# Side-Chain Recognition Between a Minibinder and an Archaeal Reverse Transcriptase-Like Protein

The starting design is a 63-residue minibinder directed at a reverse transcriptase-like protein from a Thermoplasmatota archaeon. All structures and outcomes here are computed predictions, not experimental measurements.

Target sequence, possibly a single domain: MDNIILEADGAYRGKDGGVASYGYLVKKNTETVREDYNILLDERVTNNYAEYMAVIKGLKWIKDSDLEFGKIIVRSDSQLVVKQVNGEWSVNSDNLKDLHKEVKELIRYFEEKNKSVEIEHVGRENNVEADELSQQALEDHLLAKKLKGEDKKMCPECGEEMVVREGEYGKFWGCTGYPDCDHTEKYEED

Starting binder: VSAAFLRRARRRSLEGLDLLMSNLLTARQRRRMARFVRRFRSYRPPSGADLAELERMIAEVYQ

The predicted pose of the binder on its target:
Amino acid sequence: MDNIILEADGAYRGKDGGVASYGYLVKKNTETVREDYNILLDERVTNNYAEYMAVIKGLKWIKDSDLEFGKIIVRSDSQLVVKQVNGEWSVNSDNLKDLHKEVKELIRYFEEKNKSVEIEHVGRENNVEADELSQQALEDHLLAKKLKGEDKKMCPECGEEMVVREGEYGKFWGCTGYPDCDHTEKYEED
Amino acid sequence: VSAAFLRRARRRSLEGLDLLMSNLLTARQRRRMARFVRRFRSYRPPSGADLAELERMIAEVYQ
């Protein structure tokens, strides 16, 4: 009976209002058959919330898939998630109680279909692919936020917006009206 | 390239950034949008084909 591997990771950045992400991948016979990642939008996101959501998203996808298997091996680099799901640690956070219950319900779903689910802790160095997915979602979000937050600078020659560009001599302000407007200005980094 | 075209391109790029900050994109759509927005934000003016592609990506999200 084939095993499938679910590798899961959550990421969180608390600065500027907080943002979380998840990433997971599913492997069968050493072949990656699923990769997914996204931003998590919830008022009370935390690092632990994101770690739980990565496992939940992966298990839900497997539940809805047509994969044939006997066992799911869930890998997480979160000791908290692994120990709480395995019953070694109590779950005291209201935010995590609902997520923990959801993971246990998903495990029961598979067990009722004569499949087993095991969750194990792996070191971060052995969860790199899932980490890269969660980090990619977070990095894209933070870059988009930064780009939207940049000060608007208007070209004095044509009135179009100016943007920072890279040239032979370093960064400079270039007009978005280029090539019809070739106005530039010095860029001073702080 | 006209000023109107560049303003439209900027508006669509900002919409792309809003989508990247949301959870509305699938992983495939997110990868495609992130690569496109970075390319579109480079110092080179976008083509009409680039803008049309960006507009198709945005429209696909709302289908």
């Amino acid at each position: 009976m084939d095993n499938i591997i679910l590798e899961a990771d959550g990421a969180y950045r608390g600065k500027d209002g907080g943002v979380a992400s998840y990433g997971y991948l599913v492997k069968k016979n050493t072949e990656t058959v699923r990769e997914d990642y996204n931003i998590l939008l919830d008022e009370r996101v935390t690092n632990n919330y994101a770690e739980y959501m990565a496992v939940i998203k992966g298990l839900k996808w497997i539940k809805d898939s047509d994969l044939e298997f006997g066992k799911i091996i869930v890998r997480s680099d979160s000791q908290l998630v692994v120990k709480q799901v395995n019953g070694e640690w109590s779950v005291n956070s209201d935010n995590l109680k609902d997520l923990h219950k959801e993971v246990k319900e998903l495990i029961r779903y598979f067990e009722e279909k004569n499949k087993s689910v095991e969750i194990e802790h792996v070191g971060r160095e052995n969860n790199v692919e899932a980490d890269e997915l969660s980090q990619q979602a977070l990095e894209d979000h933070l870059l988009a936020k930064k780009l939207k937050g940049e000060d608007k600078k208007m070209c004095p020659e044509c009135g179009e917006e100016m943007v920072v560009r890279e040239g032979e001599y370093g960064k400079f302000w270039g007009c978005t009206g280029y090539p019809d407007c070739d106005h530039t200005e010095k860029y001073e980094e702080d | 390239v006209s000023a109107a075209f560049l303003r439209r391109a900027r508006r669509r790029s900002l919409e792309g950034l809003d989508l990247l900050m949301s959870n509305l994109l699938t992983a495939r759509q997110r990868r495609r949008m992130a690569r496109f927005v970075r390319r579109f934000r480079s110092y080179r003016p976008p083509s009409g084909a680039d803008l049309a592609e960006l507009e198709r990506m945005i429209a696909e999200v709302y289908q």

The binder's first helix lays Leu17, Asp18 and Met21 along a target helix, between His141 and Lys148. The following loop hydrogen-bonds to Asn38 on a target strand, and the second helix covers target Tyr37 and reaches Asp140 and Leu143. Each variant is made from the best design so far, called the parent.

## Ala3His and Ala34Val

Of the two designs, parent and variant, the variant is the better predicted binder. His3 in the first helix finds target Gly177, while Val34 in the second rests against target Asp140, which alanine only grazed. Binder Leu20 and Arg41 also gain contacts, although Arg38 loses its salt bridge to target Asp140. Both changes are carried forward.

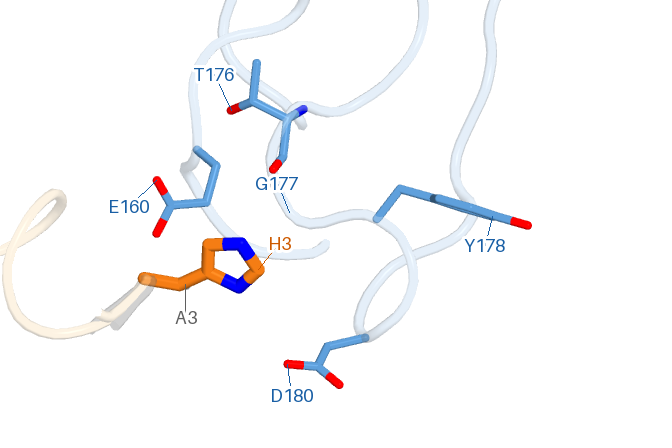
Ala3His near target Gly177 and Tyr178, with the old side chain gray, the new one orange and target residues blue. The close-ups each come from a single predicted structure, whose polar contacts are dashed; the text counts only contacts that most of the models share.

## His3Ala

Next to the parent, this variant is predicted to bind about equally well. The contact with target Gly177 disappears at no apparent cost, suggesting that Val34 supplied the earlier gain. The parent, with His3, is retained.

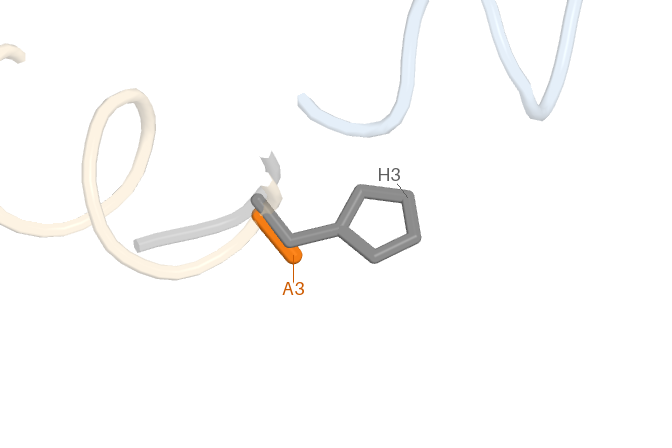
His3Ala, with no target residue close enough to draw.

## Leu17Gln and Asn23Ser

Given these changes, the model expects greatly diminished binding and cannot place the binder reliably. In the parent, Leu17 lies against target Ala144, Leu147 and Lys148, a largely nonpolar patch that should suit glutamine poorly. Loop residue Asn23 touches target Leu41 and makes a backbone hydrogen bond to Asn38. Either change could be responsible.

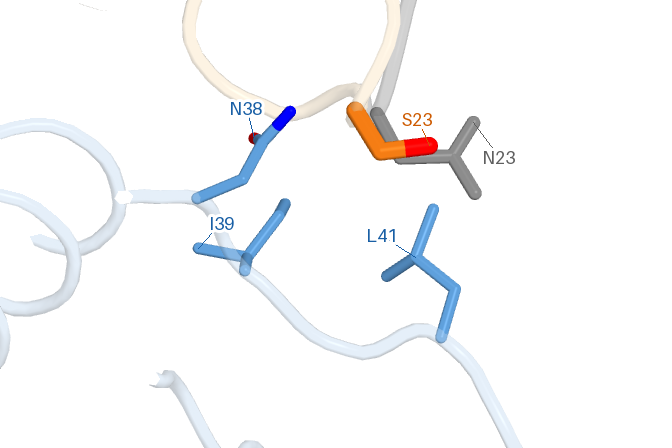
Asn23Ser beside target Asn38, Ile39 and Leu41.

## Asn23Arg

This variant's predicted affinity sinks far below the parent's, and its position on the target becomes uncertain. The change alone is enough. Although the bond to target Asn38 involves backbone, the side chain evidently matters, perhaps because compact asparagine supports the loop's shape and fits beside target Leu41.

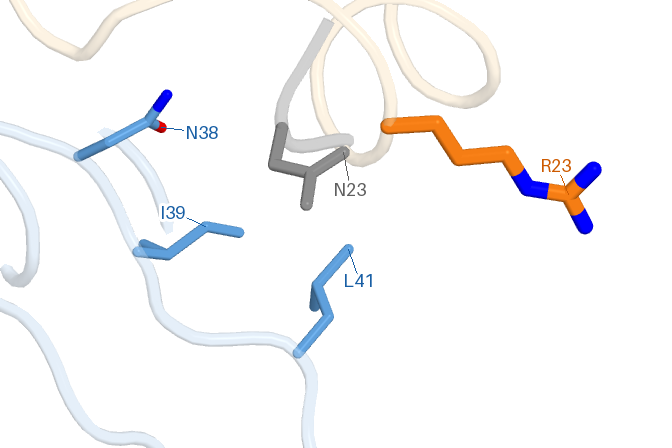
Asn23Arg, overlaid on the parent's pose near target Asn38 and Leu41.

## Asp18Trp

The computed verdict on this variant is a severely impaired binder. No dependable arrangement emerges. Asp18 in the first helix forms a salt bridge with target Lys148, whereas tryptophan is uncharged and much larger. The lost charge pair, crowding or both may explain the result.

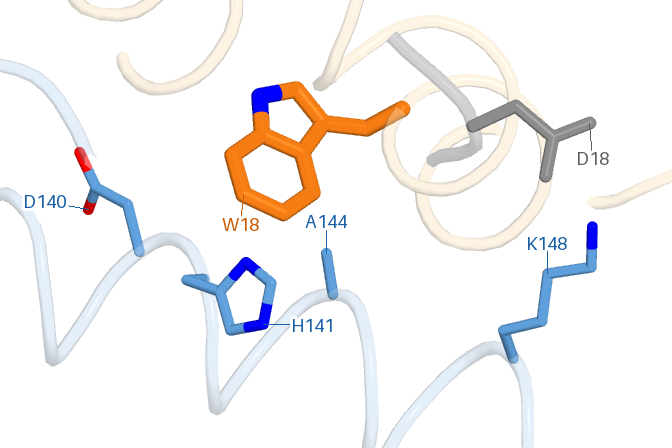
Asp18Trp, overlaid on the parent's pose near target Ala144 and Lys148.

## Leu17Asn, Asn23Ile and Ala27Ile

This variant is expected to bind far worse, and the model finds no convincing placement. It puts a polar amide on the nonpolar patch at target Leu147, replaces the loop asparagine, and enlarges the second-helix residue facing target Tyr37. Their separate effects cannot be distinguished.

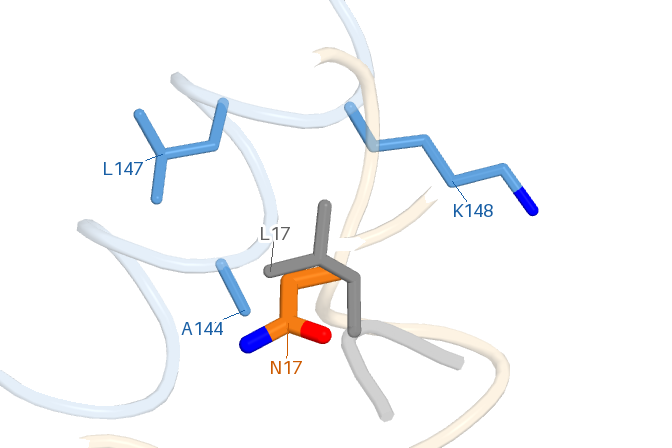
Leu17Asn, overlaid on the parent's pose near target Ala144, Leu147 and Lys148.

## Leu17Val, Ser22Ile and Arg41Val

Between parent and variant, the prediction favors the parent by a wide margin. The variant's pose is unresolved. Valine is nonpolar but shorter than Leu17, and loop residue Ser22 only brushes the target strand. Replacing Arg41 removes a side chain that leans on target Leu147 and pairs with Glu150. No single change can be blamed.

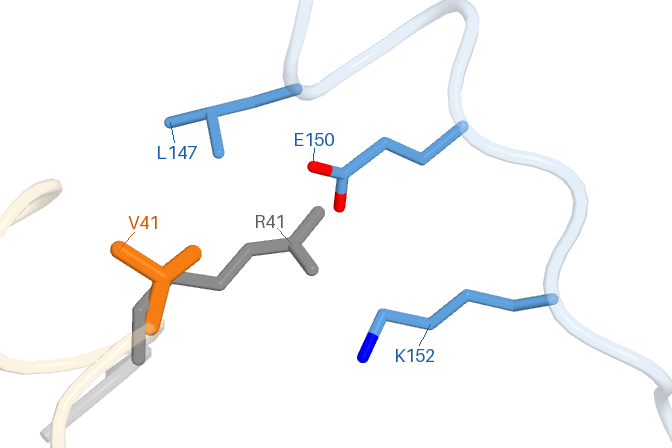
Arg41Val, overlaid on the parent's pose near target Leu147, Glu150 and Lys152.

## His3Asp and Leu17Pro

Compared with the parent, this variant is predicted to bind worse. Its placement is again unreliable. Proline lacks the backbone NH that a helix needs and cannot match leucine's reach toward target Leu147. It is the likelier cause, though aspartate at position 3 is not tested alone.

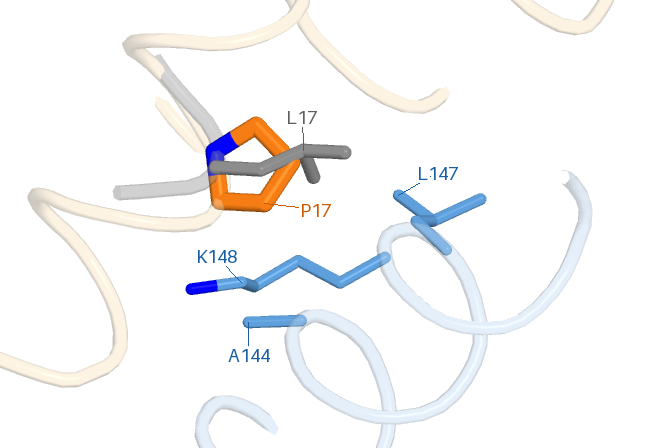
Leu17Pro facing target Ala144, Leu147 and Lys148.

## Ala27Val

With this change, the model expects improved binding. Ala27 touches target Tyr37; valine keeps that contact and extends to target Asp36. Its additional methyl groups probably fill space between the second helix and the target strand. Val27 is carried forward.

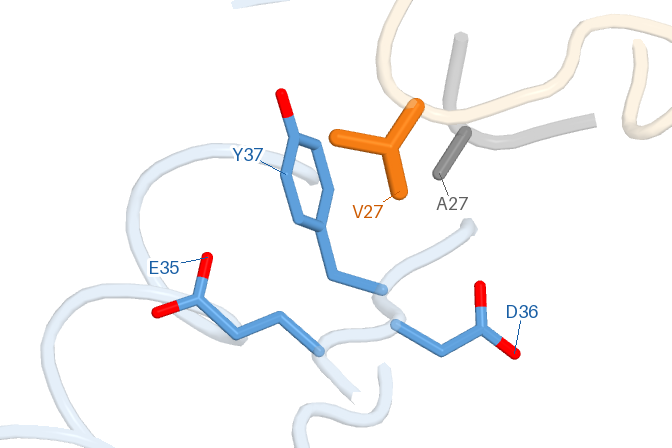
Ala27Val against target Glu35, Asp36 and Tyr37.

## Arg10Gln and Val34Asn

The computed affinity falls well below the parent's, leaving no trustworthy pose. Glutamine cannot reproduce the salt bridges from Arg10 in the first helix to target Asp151 and Glu161. Asparagine makes position 34 polar where valine fitted against target Asp140. Both are plausible costs.

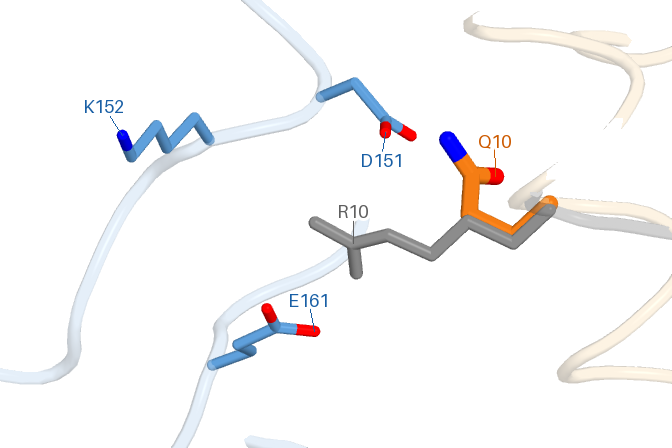
Arg10Gln, overlaid on the parent's pose near target Asp151, Lys152 and Glu161.

## Val27Ala and Ser47Asp

The predicted verdict is a greatly impaired binder. The model cannot settle its position. Alanine gives up valine's bulk against target Asp36 and Tyr37, while loop residue Ser47 had no steady contact to lose. Earlier parents docked with Ala27, so the aspartate may contribute too.

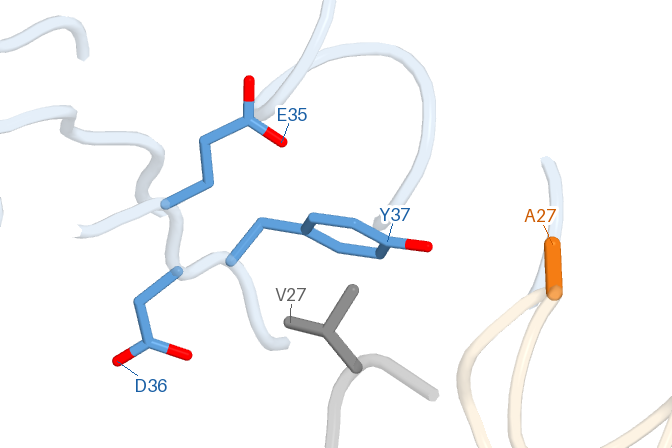
Val27Ala, overlaid on the parent's pose near target Asp36 and Tyr37.

## Met21Thr

This variant is modelled as binding worse. Met21 spans target His141, Ala144 and Lys145, but threonine loses Lys145. A short, branched side chain apparently covers this stretch of helix less well than long, flexible methionine.

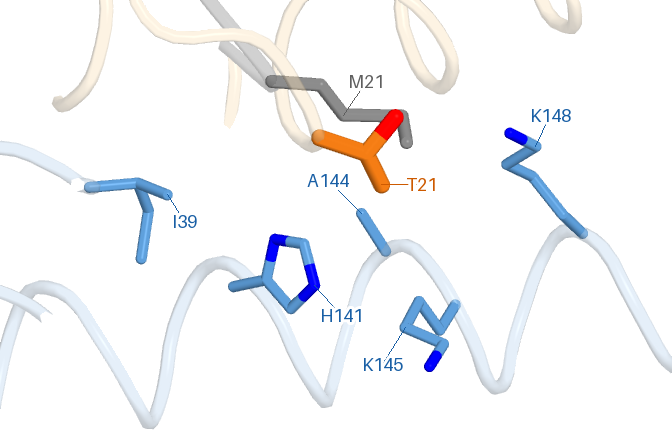
Met21Thr beside target His141, Ala144 and Lys145.

## Arg7Glu, Arg44Lys and Pro46Leu

Of parent and variant, the stronger predicted binder is the variant. None of these positions, one in the first helix and two in a loop, touches the target steadily before or after. Binder His3 and Leu6 newly meet target Arg165, so the benefit may be indirect. All three changes are carried forward.

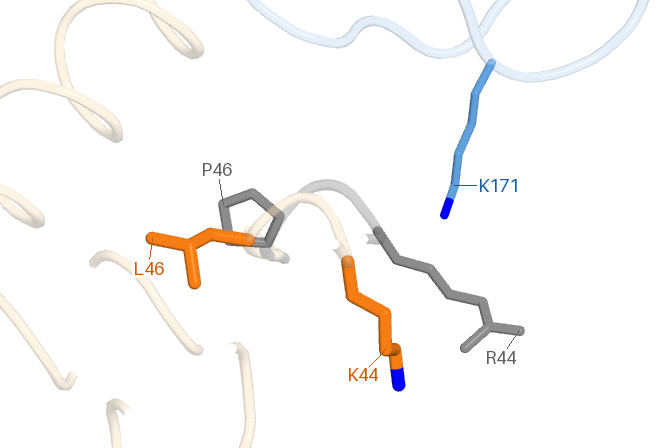
Arg44Lys and Pro46Leu near target Lys171.

## His3Ala in the Glu7, Lys44, Leu46 background

Set beside the parent, this variant is expected to bind about as well. The pose shifts, position 3 loses its hydrogen bond to target Arg165, and binder Leu6 and Tyr43 lose contacts too. These peripheral interactions seem dispensable. The parent stays.

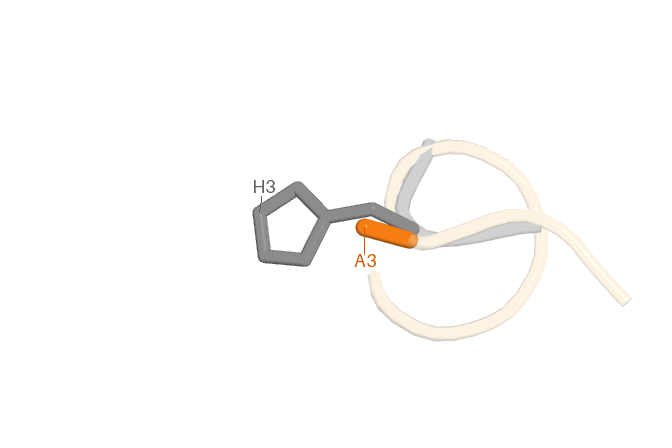
His3Ala, with no target residue within drawing range.

## Leu17Ile, Met21Tyr and Lys44Tyr

Given these changes, the model expects much weaker binding. Ile17 keeps leucine's partners, Tyr21 adds target Lys148 and a backbone hydrogen bond to His141, and position 44 remains out of contact. However, binder Leu25 loses its backbone bond to target Asn38, and His3 leaves target Arg165. The altered shapes may disturb the neighboring loop, but no change is isolated.

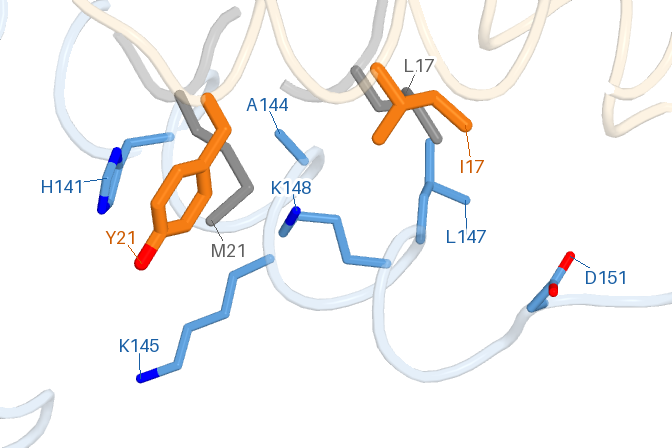
Leu17Ile and Met21Tyr along target His141, Ala144, Leu147 and Lys148.

## Ser13Tyr and Pro45Glu

This variant's predicted affinity rises far above the parent's. Tyr13 in the first helix only skims target Leu147, and loop residue Glu45 gives up proline's faint contact with target Lys171, so direct contacts explain little. The binder shifts: His3 and Leu6 leave target Arg165, His3 meets target Pro156, Glu7 pairs with target Lys153, and Arg10 lies against target Asp151. This reseating may underlie the gain. Both changes are kept.

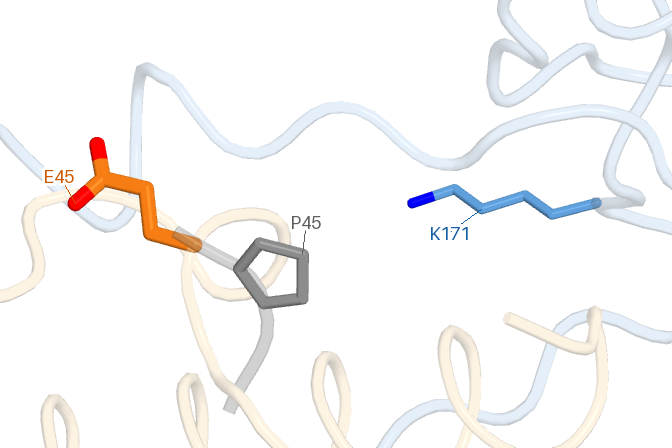
Pro45Glu near target Lys171.

## Leu20Ile

The computed verdict is an equivalent binder. Isoleucine keeps the first helix's contact with target Ala144 and adds Asp140, without evident benefit. The site appears to accept either isomer, and the parent keeps Leu20.

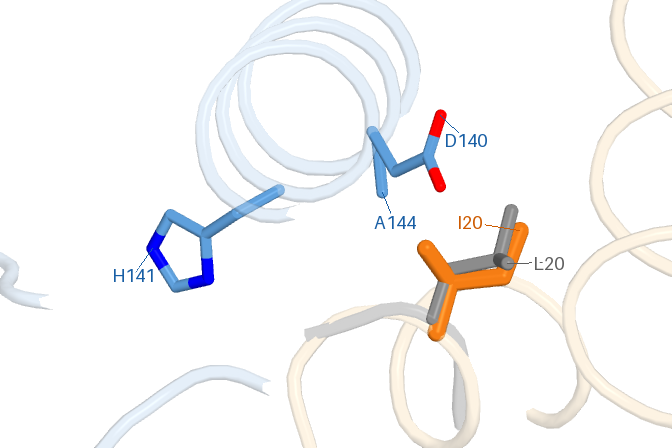
Leu20Ile beside target Asp140, His141 and Ala144.

## The best design

The best design carries Ala3His, Arg7Glu, Ser13Tyr, Ala27Val, Ala34Val, Arg44Lys, Pro45Glu and Pro46Leu. It is predicted to bind far better than the start, with a confidently modelled interface.

Its sequence: VSHAFLERARRRYLEGLDLLMSNLLTVRQRRRMVRFVRRFRSYKELSGADLAELERMIAEVYQ

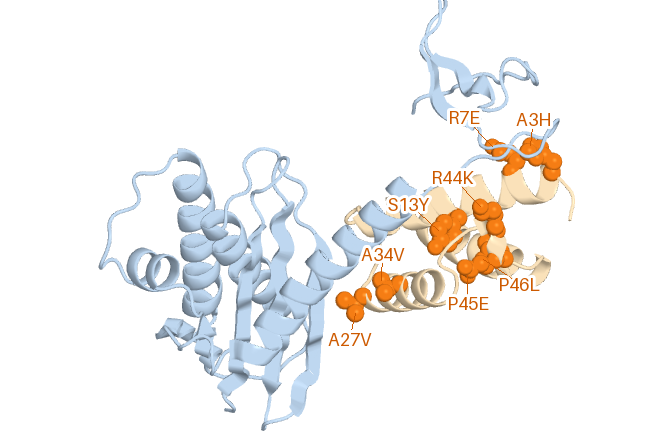
The whole complex, with the target pale blue, the binder pale orange and side chains that differ from the start as orange spheres.

## What the target wants

The predictions favor nonpolar cover for the target helix from Asp140 to Lys148: leucine at binder position 17, methionine at 21, leucine or isoleucine at 20, and valine at 34. Every variant replacing Leu17 fares worse, although each carries other changes too. Along the target strand, they favor valine at binder position 27 against Asp36 and Tyr37, and an Asn23–Leu25 loop that keeps its backbone bonds to target Asn38.

Complementary charges border this core, with binder Asp18 at target Lys148, Arg10 at Asp151 and Glu7 at Lys153. Position 3 accepts alanine or histidine where tested, and Tyr13 with Glu45 is favored as a pair despite little direct contact.

The clearest choices to avoid are tryptophan at 18, threonine at 21 and arginine at 23. Polar residues or proline at 17 also look unfavorable, and additional contacts alone do not ensure better predicted binding.